# Fitting a helical minibinder to an IS200-like transposase domain

The site on this target, a transposase IS200-like domain-containing protein from Pseudomonadota, posed a mixed chemical problem. Its helices displayed leucines, a tyrosine and small residues that invited nonpolar packing, but acidic and basic side chains lay close by. A binder had to cover the greasy surface while accommodating both kinds of charge.

Target sequence: MSRLPRIVLPGVPHHVTQRGNRRERTFFEEGDYALYLDLLADAAVRHGVAIWSYCLMPNHVHIVAVPRDEDALGRTFRHVHRHYTGYVNARMRVTGHLWQGRFSSVAMDEVHLFAAFRYVALNPVRARLVRRAEDWQWSSTRALIAGADDRVVTVAPTLERIGDFAAFLGEDFDEAFTYAALRKAETLGRPIGSAAWLEEMERATGRKLTPSKRGRKPSEIRG

Starting binder, 86 residues: DLRRRAAELLLRAAMSRDPEEVFRLLDEAERLQRRSGSTGSTSRAVREQIEELREAVRSGDPEVIEEAASRLRLAGMALMIEAARQ

In silico complex, binder last:
């Protein structure tokens, strides 16, 4: 049982991440990336998760995922990571933990979702693996630019919001502030959004989602 | 041992862009499977996926080939994991 409340908001996009143990590689050859995507495609359909964006980096993964119910993310990513880890360990004749702990998931409002689409797609460029995001074959960027689903990603929800994905990636953007917020939310594991959005999600789920406010008078807390 | 080697060949076949290499790798993997004496659901699934990829490659359709290759990678993964147990 988790010490922190696991917060999954059905029907809401989540930024899902998982990192290699000690920041070491988790993908070693093209077949490893392909297999992870095969597993993700199968598990997502089976357990009711829509994938709106993904990027497999050499030592971590970024996925924008929308769960049908509160258990869908856990069932999907536990399945994928357990089988992928078993495969890598078997193939490389090693034992132990491939990943640093369990996956992180962070529900997002629309503003942070737009930031996440850019963050995920541009990660291989920031990591200097490729010069253009569409040159990284282990991400959904090619599908999003082409406007056609691949085996993992459904493009319509993203493209209805953004339109021309290539143009979107080319826009000026204050990356330092927005990406820092996404990275911090990954560590905290709580929904990220406007105060108004968080209050709306609290009403819909019955869960406390806003952090306690420092220095606030107790009378401002409604129970 | 033979199942592990078969799994490695299946995974290579599923990533190959050369139809002749695909057929060669699948033929050798199938031979190793027969020699292993394996029976059961994983062994049956592997044989089915081998034939599906052969048919897909003969079709020449890239989408059909990728779908079959994906299923074969999953079957090869299962075989690899089983071979590593015990």
């Amino acid at each position: 049982m988790s010490r922190l409340p696991r917060i999954v908001l059905p029907g809401v996009p989540h930024h899902v991440t998982q990192r290699g143990n000690r920041r070491e590689r988790t993908f070693f050859e093209e077949g490893d990336y392909a297999l992870y995507l095969d597993l993700l495609a199968d598990a997502a359909v089976r357990h009711g998760v829509a994938i709106w964006s993904y990027c497999l980096m050499p030592n971590h993964v970024h996925i924008v995922a929308v769960p049908r119910d509160e258990d869908a993310l856990g069932r999907t990513f536990r399945h994928v990571h357990r089988h992928y880890t078993g495969y890598v360990n078997a193939r490389m004749r090693v034992t132990g933990h491939l990943w640093q702990g369990r996956f992180s998931s962070v529900a997002m409002d629309e503003v942070h979702l737009f930031a996440a689409f850019r963050y995920v797609a541009l990660n291989p460029v920031r990591a200097r693996l490729v010069r253009r995001a569409e040159d990284w074959q282990w991400s959904s960027t090619r599908a999003l630019i082409a406007g056609a689903d691949d085996r993992v990603v459904t493009v319509a929800p993203t493209l209805e919001r953004i339109g021309d994905f290539a143009a979107f990636l080319g826009e000026d953007f204050d990356e330092a502030f927005t990406y820092a917020a996404l990275r911090k939310a990954e560590t905290l594991g709580r929904p990220i959004g406007s105060a108004a959005w968080l209050e709306e999600m609290e009403r819909a789920t019955g869960r406390k989602l806003t952090p306690s406010k420092r220095g606030r008078k107790p009378s401002e807390i409604r129970g | 041992d033979l199942r592990r080697r078969a799994a490695e060949l299946l995974l290579r076949a599923a990533m190959s862009r050369d139809p002749e290499e695909v057929f060669r790798l699948l033929d050798e993997a199938e031979r190793l499977q027969r020699r292993s004496g394996s029976t059961g659901s994983t062994s049956r699934a592997v044989r089915e996926q081998i034939e599906e990829l052969r048919e897909a490659v003969r079709s020449g359709d890239p989408e059909v080939i990728e779908e079959a290759a994906s299923r074969l990678r999953l079957a090869g993964m299962a075989l690899m994991i089983e071979a590593a147990r015990q």

The starting binder used helices 1 and 4. From helix 1, Arg4 reached the target's Ala90, Arg91 and Arg93, Leu11 lay against Tyr87, and Met15 covered Glu30, Gly31 and Ala34. Helix 4 ran from polar contacts with the target's Asp38 and Arg151 to nonpolar ones around Leu35, Leu39 and Tyr87.

All structures were computed, and each outcome came from comparing modelled interfaces, with nothing measured. Every mutant was built on the best design so far, the baseline, and judged against it. Substitutions always refer to the binder.

## A78D

A78D, in helix 4, was predicted to strengthen binding greatly, and it entered the baseline. Neither alanine nor aspartate made steady contact with the target, and elsewhere the binder's Arg4 lost its hydrogen bond to the backbone of the target's Ala90. The contacts did not explain the gain.

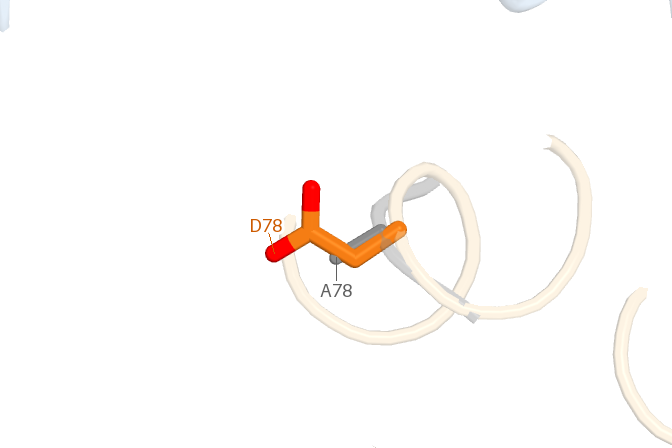
A78D, with the old side chain gray and the new one orange; target residues, blue in these close-ups, are too distant to appear here. Each close-up shows one of several predicted models, with close polar atoms joined by dashes; the discussion ignores those that don't recur across predictions.

## A6S

A6S left predicted affinity essentially unchanged and was not kept. This helix 1 position had no lasting contact with the target as either residue, so the added hydroxyl presumably had little to act on.

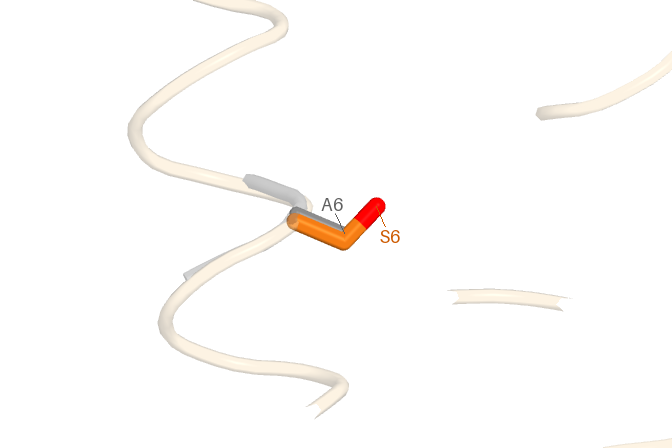
A6S, with no target residue near enough to draw.

## M77W and M80E

Together, M77W and M80E were expected to reduce affinity sharply. In the baseline, Met77 had packed against the target's Leu35, Leu39, His83 and Tyr87, and Met80 against Tyr87, Ala90 and Arg91. The mutant could not be placed reliably on the target. A rigid indole may have been too bulky, or a carboxylate unsuited to nonpolar packing, but the two effects could not be separated.

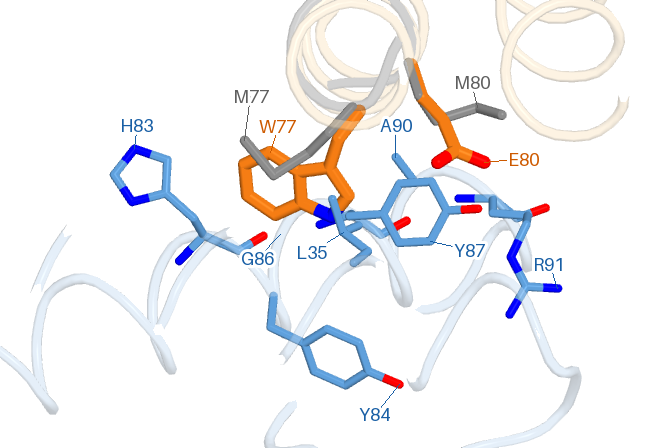
M77W and M80E laid onto the earlier pose, near target Leu35, His83, Tyr87, Ala90 and Arg91.

## R73N and L74I

Pairing R73N with L74I was predicted to weaken binding severely, leaving no trustworthy pose. The binder's Arg73 had lain against the target's Ala34 and formed a salt bridge with Asp38, while Leu74 had packed on Asp38 and Leu39. Short, neutral asparagine could not reproduce that ion pair, though this mutant alone could not show which substitution was responsible.

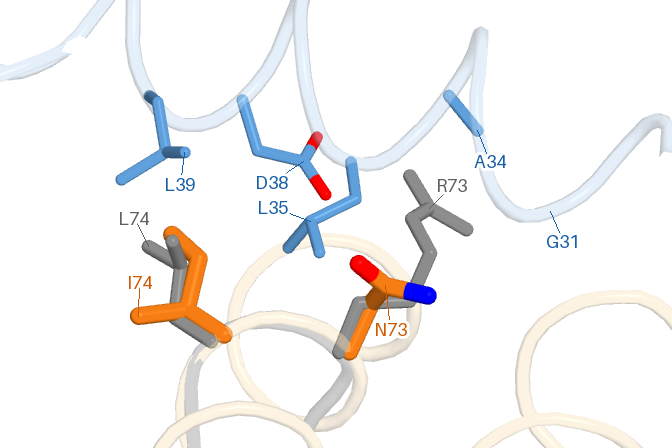
R73N and L74I laid onto the earlier pose, near target Ala34, Leu35, Asp38 and Leu39.

## R73M and I81M

A large drop in affinity was also expected for R73M with I81M, and the binding mode became uncertain. Methionine kept much of the length of Arg73 but had no charge to offer the target's Asp38. The accompanying change to the binder's Ile81, which had rested on the target's Gly86 and Tyr87, may also have contributed.

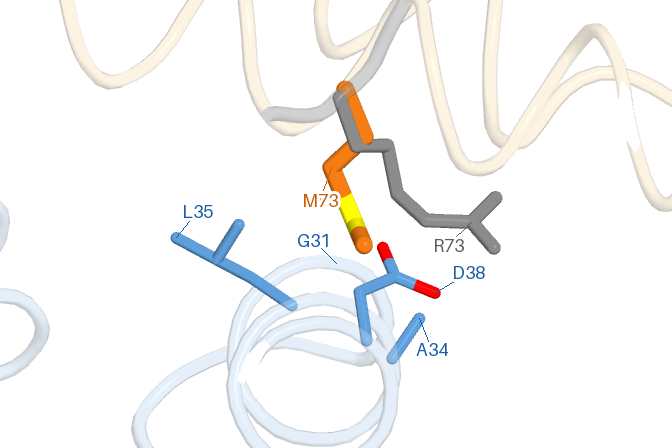
R73M laid onto the earlier pose, near target Gly31, Ala34, Leu35 and Asp38.

## R73I

On its own, R73I was predicted to weaken binding greatly. No dependable pose emerged, so replacing this arginine was enough to unsettle the modelled complex. Isoleucine offered hydrocarbon to the target's Ala34 but nothing to pair with Asp38, which suggested that the salt bridge mattered.

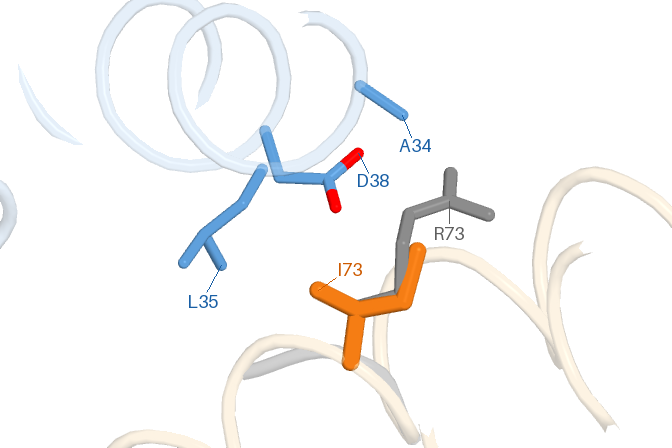
R73I laid onto the earlier pose, near target Ala34, Leu35 and Asp38.

## E20D

With E20D, expected affinity stayed about the same, and the baseline stood. The substitution shortened an acidic side chain in helix 2 that did not engage the target in either form.

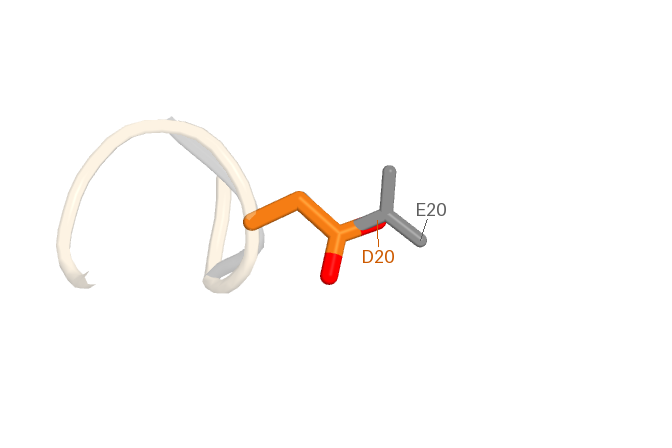
E20D, with no target residue close enough to show.

## R4Q and R73E

R4Q combined with R73E was expected to reduce affinity substantially, and the mutant had no convincing placement. The binder's Arg4 had hydrogen-bonded to the backbone of the target's Arg91 and packed on Arg93, despite their like charges. Glutamate at 73 would have faced the target's Asp38 with another acid. That repulsion was a plausible cause, although a contribution from Gln4 could not be excluded.

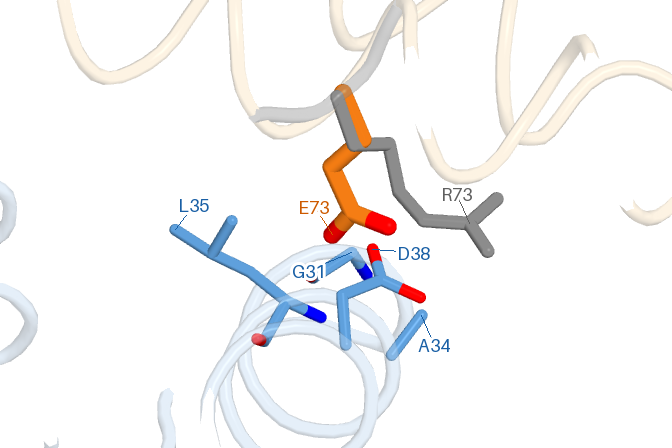
R73E laid onto the earlier pose, near target Gly31, Ala34, Leu35 and Asp38.

## E67V and I81V

E67V and I81V together were predicted to strengthen binding, and both were carried forward. Glu67 had only grazed the target's Arg151, and valine there made no steady contact. At 81, the shorter valine kept the target's Tyr87 but gave up Gly86. Meanwhile the binder's Arg4 regained its hydrogen bond to the Ala90 backbone and began packing on Arg91. The binder may have settled more closely at that end of the site, but neither substitution could be credited alone.

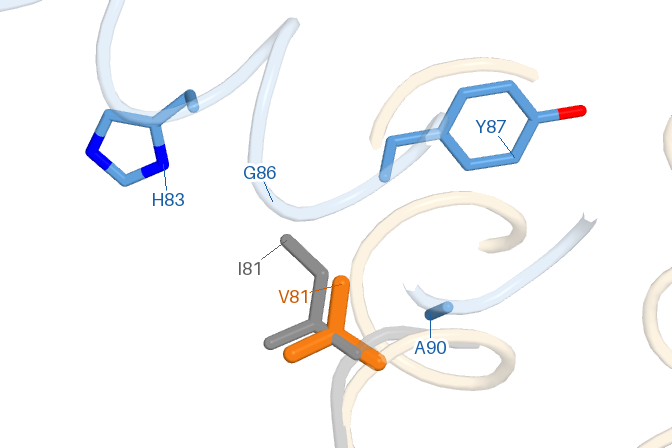
I81V beside target His83, Gly86, Tyr87 and Ala90.

## L11F

L11F was expected to enhance affinity and joined the baseline. Leucine had reached only the target's Tyr87, whereas phenylalanine also packed on Gly31 and Leu35. Glycine leaves open space on a helix surface, and the broad ring probably filled it while bridging the two target helices. The gain came even though the binder's Val81 lost its packing on Tyr87.

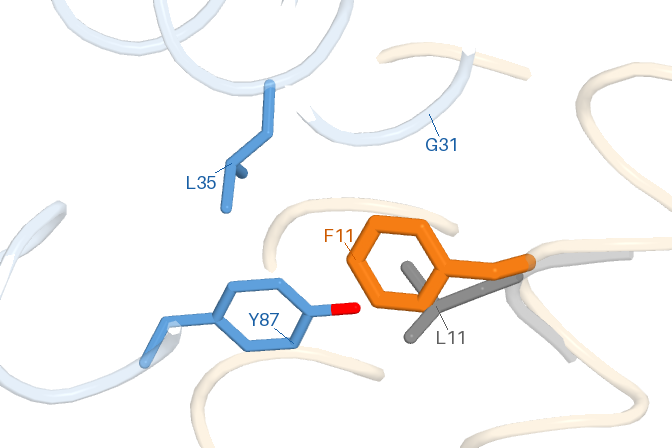
L11F among target Gly31, Leu35 and Tyr87.

## S70E

S70E was predicted to weaken binding markedly. The binder's Ser70 had hydrogen-bonded to both Asp38 and Arg151 of the target, a task suited to a hydroxyl that can donate and accept. With glutamate, no reliable pose was found. Any attraction to Arg151 may have been outweighed by extra bulk and repulsion from Asp38.

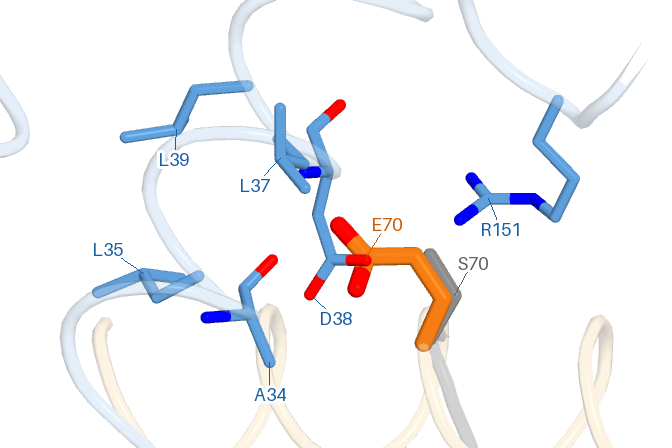
S70E laid onto the earlier pose, near target Ala34, Asp38, Leu39 and Arg151.

## S70N

S70N likewise brought a large expected reduction in affinity and an uncertain pose. Asparagine is neutral and can also donate and accept hydrogen bonds, so charge could not explain both results at this position. More likely, the space beside the target's Asp38 and Arg151 suited serine's small size and geometry.

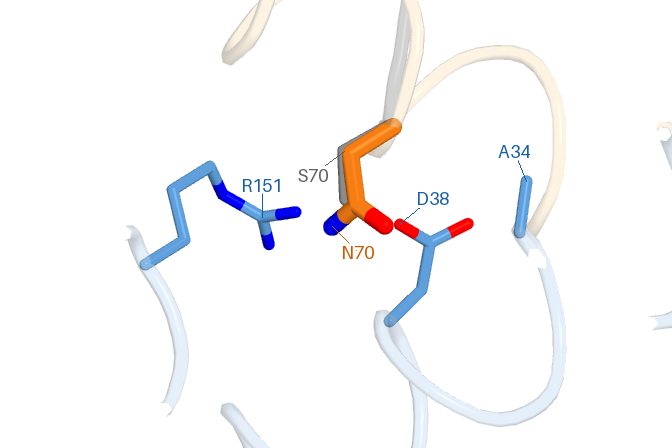
S70N laid onto the earlier pose, near target Ala34, Asp38 and Arg151.

## R4N and M77I

R4N with M77I was predicted to weaken binding greatly. This mutant still had a defined pose, in which Ile77 touched the same target residues as methionine, although the binder's Phe11 lost contact with Leu35. Asn4 gave up the backbone hydrogen bonds to the target's Ala90 and Arg91, along with packing on Arg91 and Arg93. Lost reach at position 4 seemed the likelier cause, but it was not tested alone.

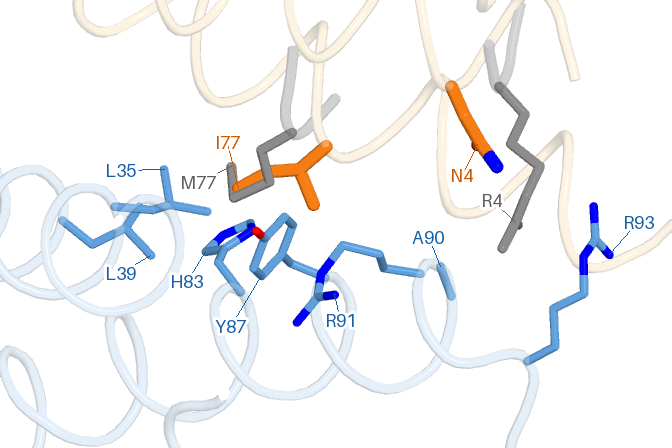
R4N and M77I with target Leu35, Leu39, His83, Tyr87, Ala90, Arg91 and Arg93.

## L74I

Alone, L74I made no appreciable difference to predicted binding and was not adopted. Isoleucine preserved the packing on the target's Asp38 and Leu39. The binder's Ser70 lost its hydrogen bond to Arg151, while Glu66 gained a salt bridge to it. This tolerance pointed to R73N as the main problem in the earlier pair, although the baseline had since changed.

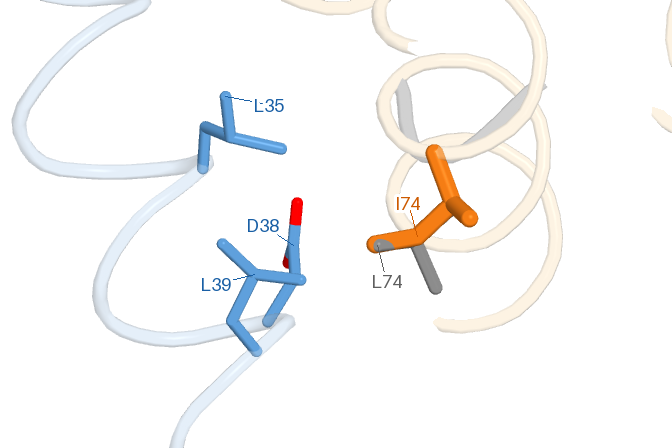
L74I beside target Leu35, Asp38 and Leu39.

## M77A

Expected affinity held roughly steady with M77A, and the baseline kept methionine. Alanine still touched the target's Leu35 and Tyr87 but no longer reached Leu39 or His83, and the binder's Glu66 again formed a salt bridge with Arg151. Either that compensated, or methionine's long side chain contributed less than its contacts implied.

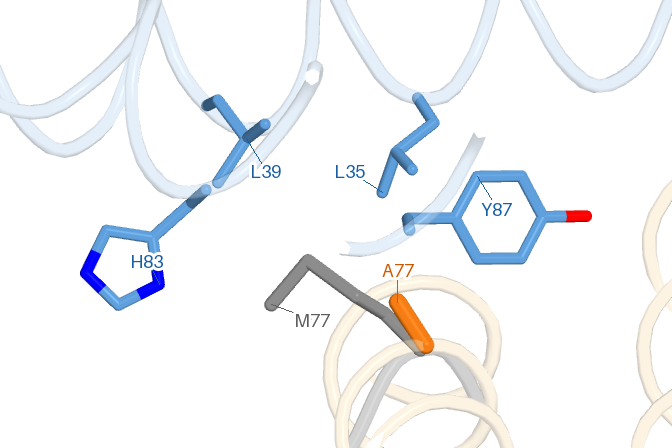
M77A facing target Leu35, Leu39, His83 and Tyr87.

## E66G

E66G was essentially neutral for predicted binding and was not retained. Glu66 had paired with the target's Arg151 in the starting design, but in this baseline it only brushed that residue, as did glycine. The ion pair appeared to be dispensable.

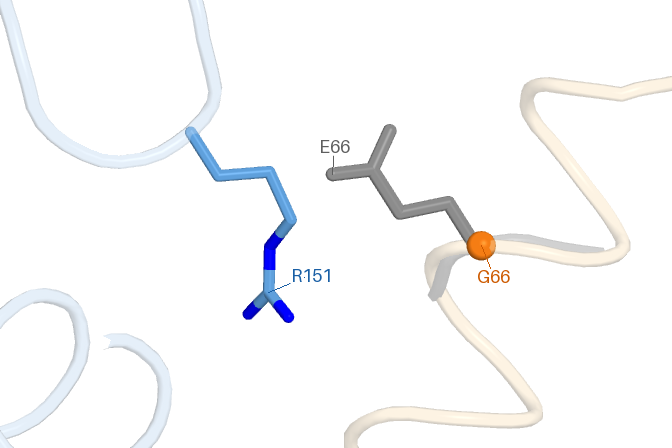
E66G near target Arg151.

## L74G

L74G was expected to reduce affinity drastically, and no credible pose remained. Glycine removed the side chain that had covered the target's Asp38 and Leu39, and it also tends to destabilize helices. Since isoleucine had been tolerated, the position probably needed nonpolar bulk or helical stability more than leucine's exact shape.

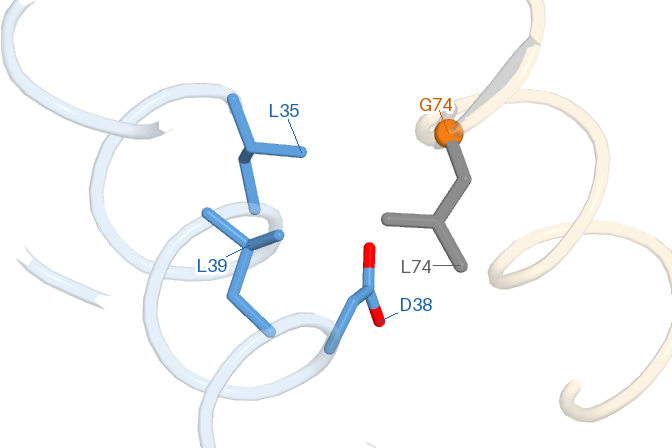
L74G laid onto the earlier pose, near target Leu35, Asp38 and Leu39.

## R73E

R73E by itself was predicted to weaken binding profoundly, again without a dependable pose. The baseline's Arg73 had paired with the target's Asp38 despite the positive charge of nearby Arg151. Glutamate might have suited Arg151, but it would have repelled Asp38. Every replacement tried here removed the positive charge, consistent with a central role for that salt bridge.

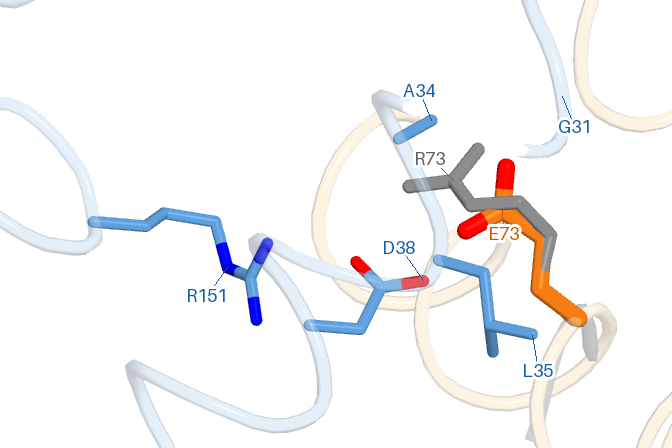
R73E laid onto the earlier pose, near target Gly31, Ala34, Leu35, Asp38 and Arg151.

## What the target asked of a binder

The best design carried L11F, E67V, A78D and I81V. Its interface was modelled with confidence, and it was predicted to bind far more strongly than the starting binder.

Final binder: DLRRRAAELLFRAAMSRDPEEVFRLLDEAERLQRRSGSTGSTSRAVREQIEELREAVRSGDPEVIEVAASRLRLAGMDLMVEAARQ

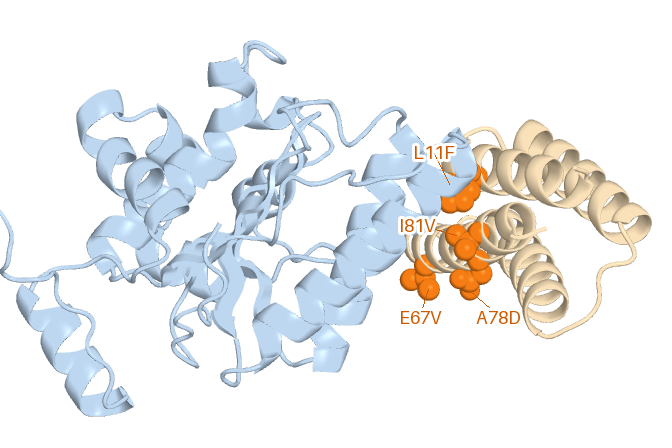
The final complex, with the target pale blue, the binder pale orange and side chains that differ from the start as orange spheres.

Above all, the predictions favored a precise fit around the target's Asp38: arginine at binder position 73 for the salt bridge, serine at 70 to link Asp38 with Arg151, and leucine or isoleucine at 74 against Leu39. They disfavored neutral or acidic residues at 73, larger polar residues at 70 and glycine at 74.

On the nonpolar surface, they preferred phenylalanine to leucine at 11, spanning the target's Gly31, Leu35 and Tyr87. Binder Met15, Met80 and Ala84 completed the packing but were never varied alone. Position 77 tolerated alanine, whereas tryptophan there together with glutamate at 80 fared badly.

At the far end, the models supported keeping Arg4 to reach the target backbone at Ala90 and Arg91, though that evidence came from double mutants. They also favored Asp78 and the Val67 and Val81 pair, none of which held a steady target contact in the final complex.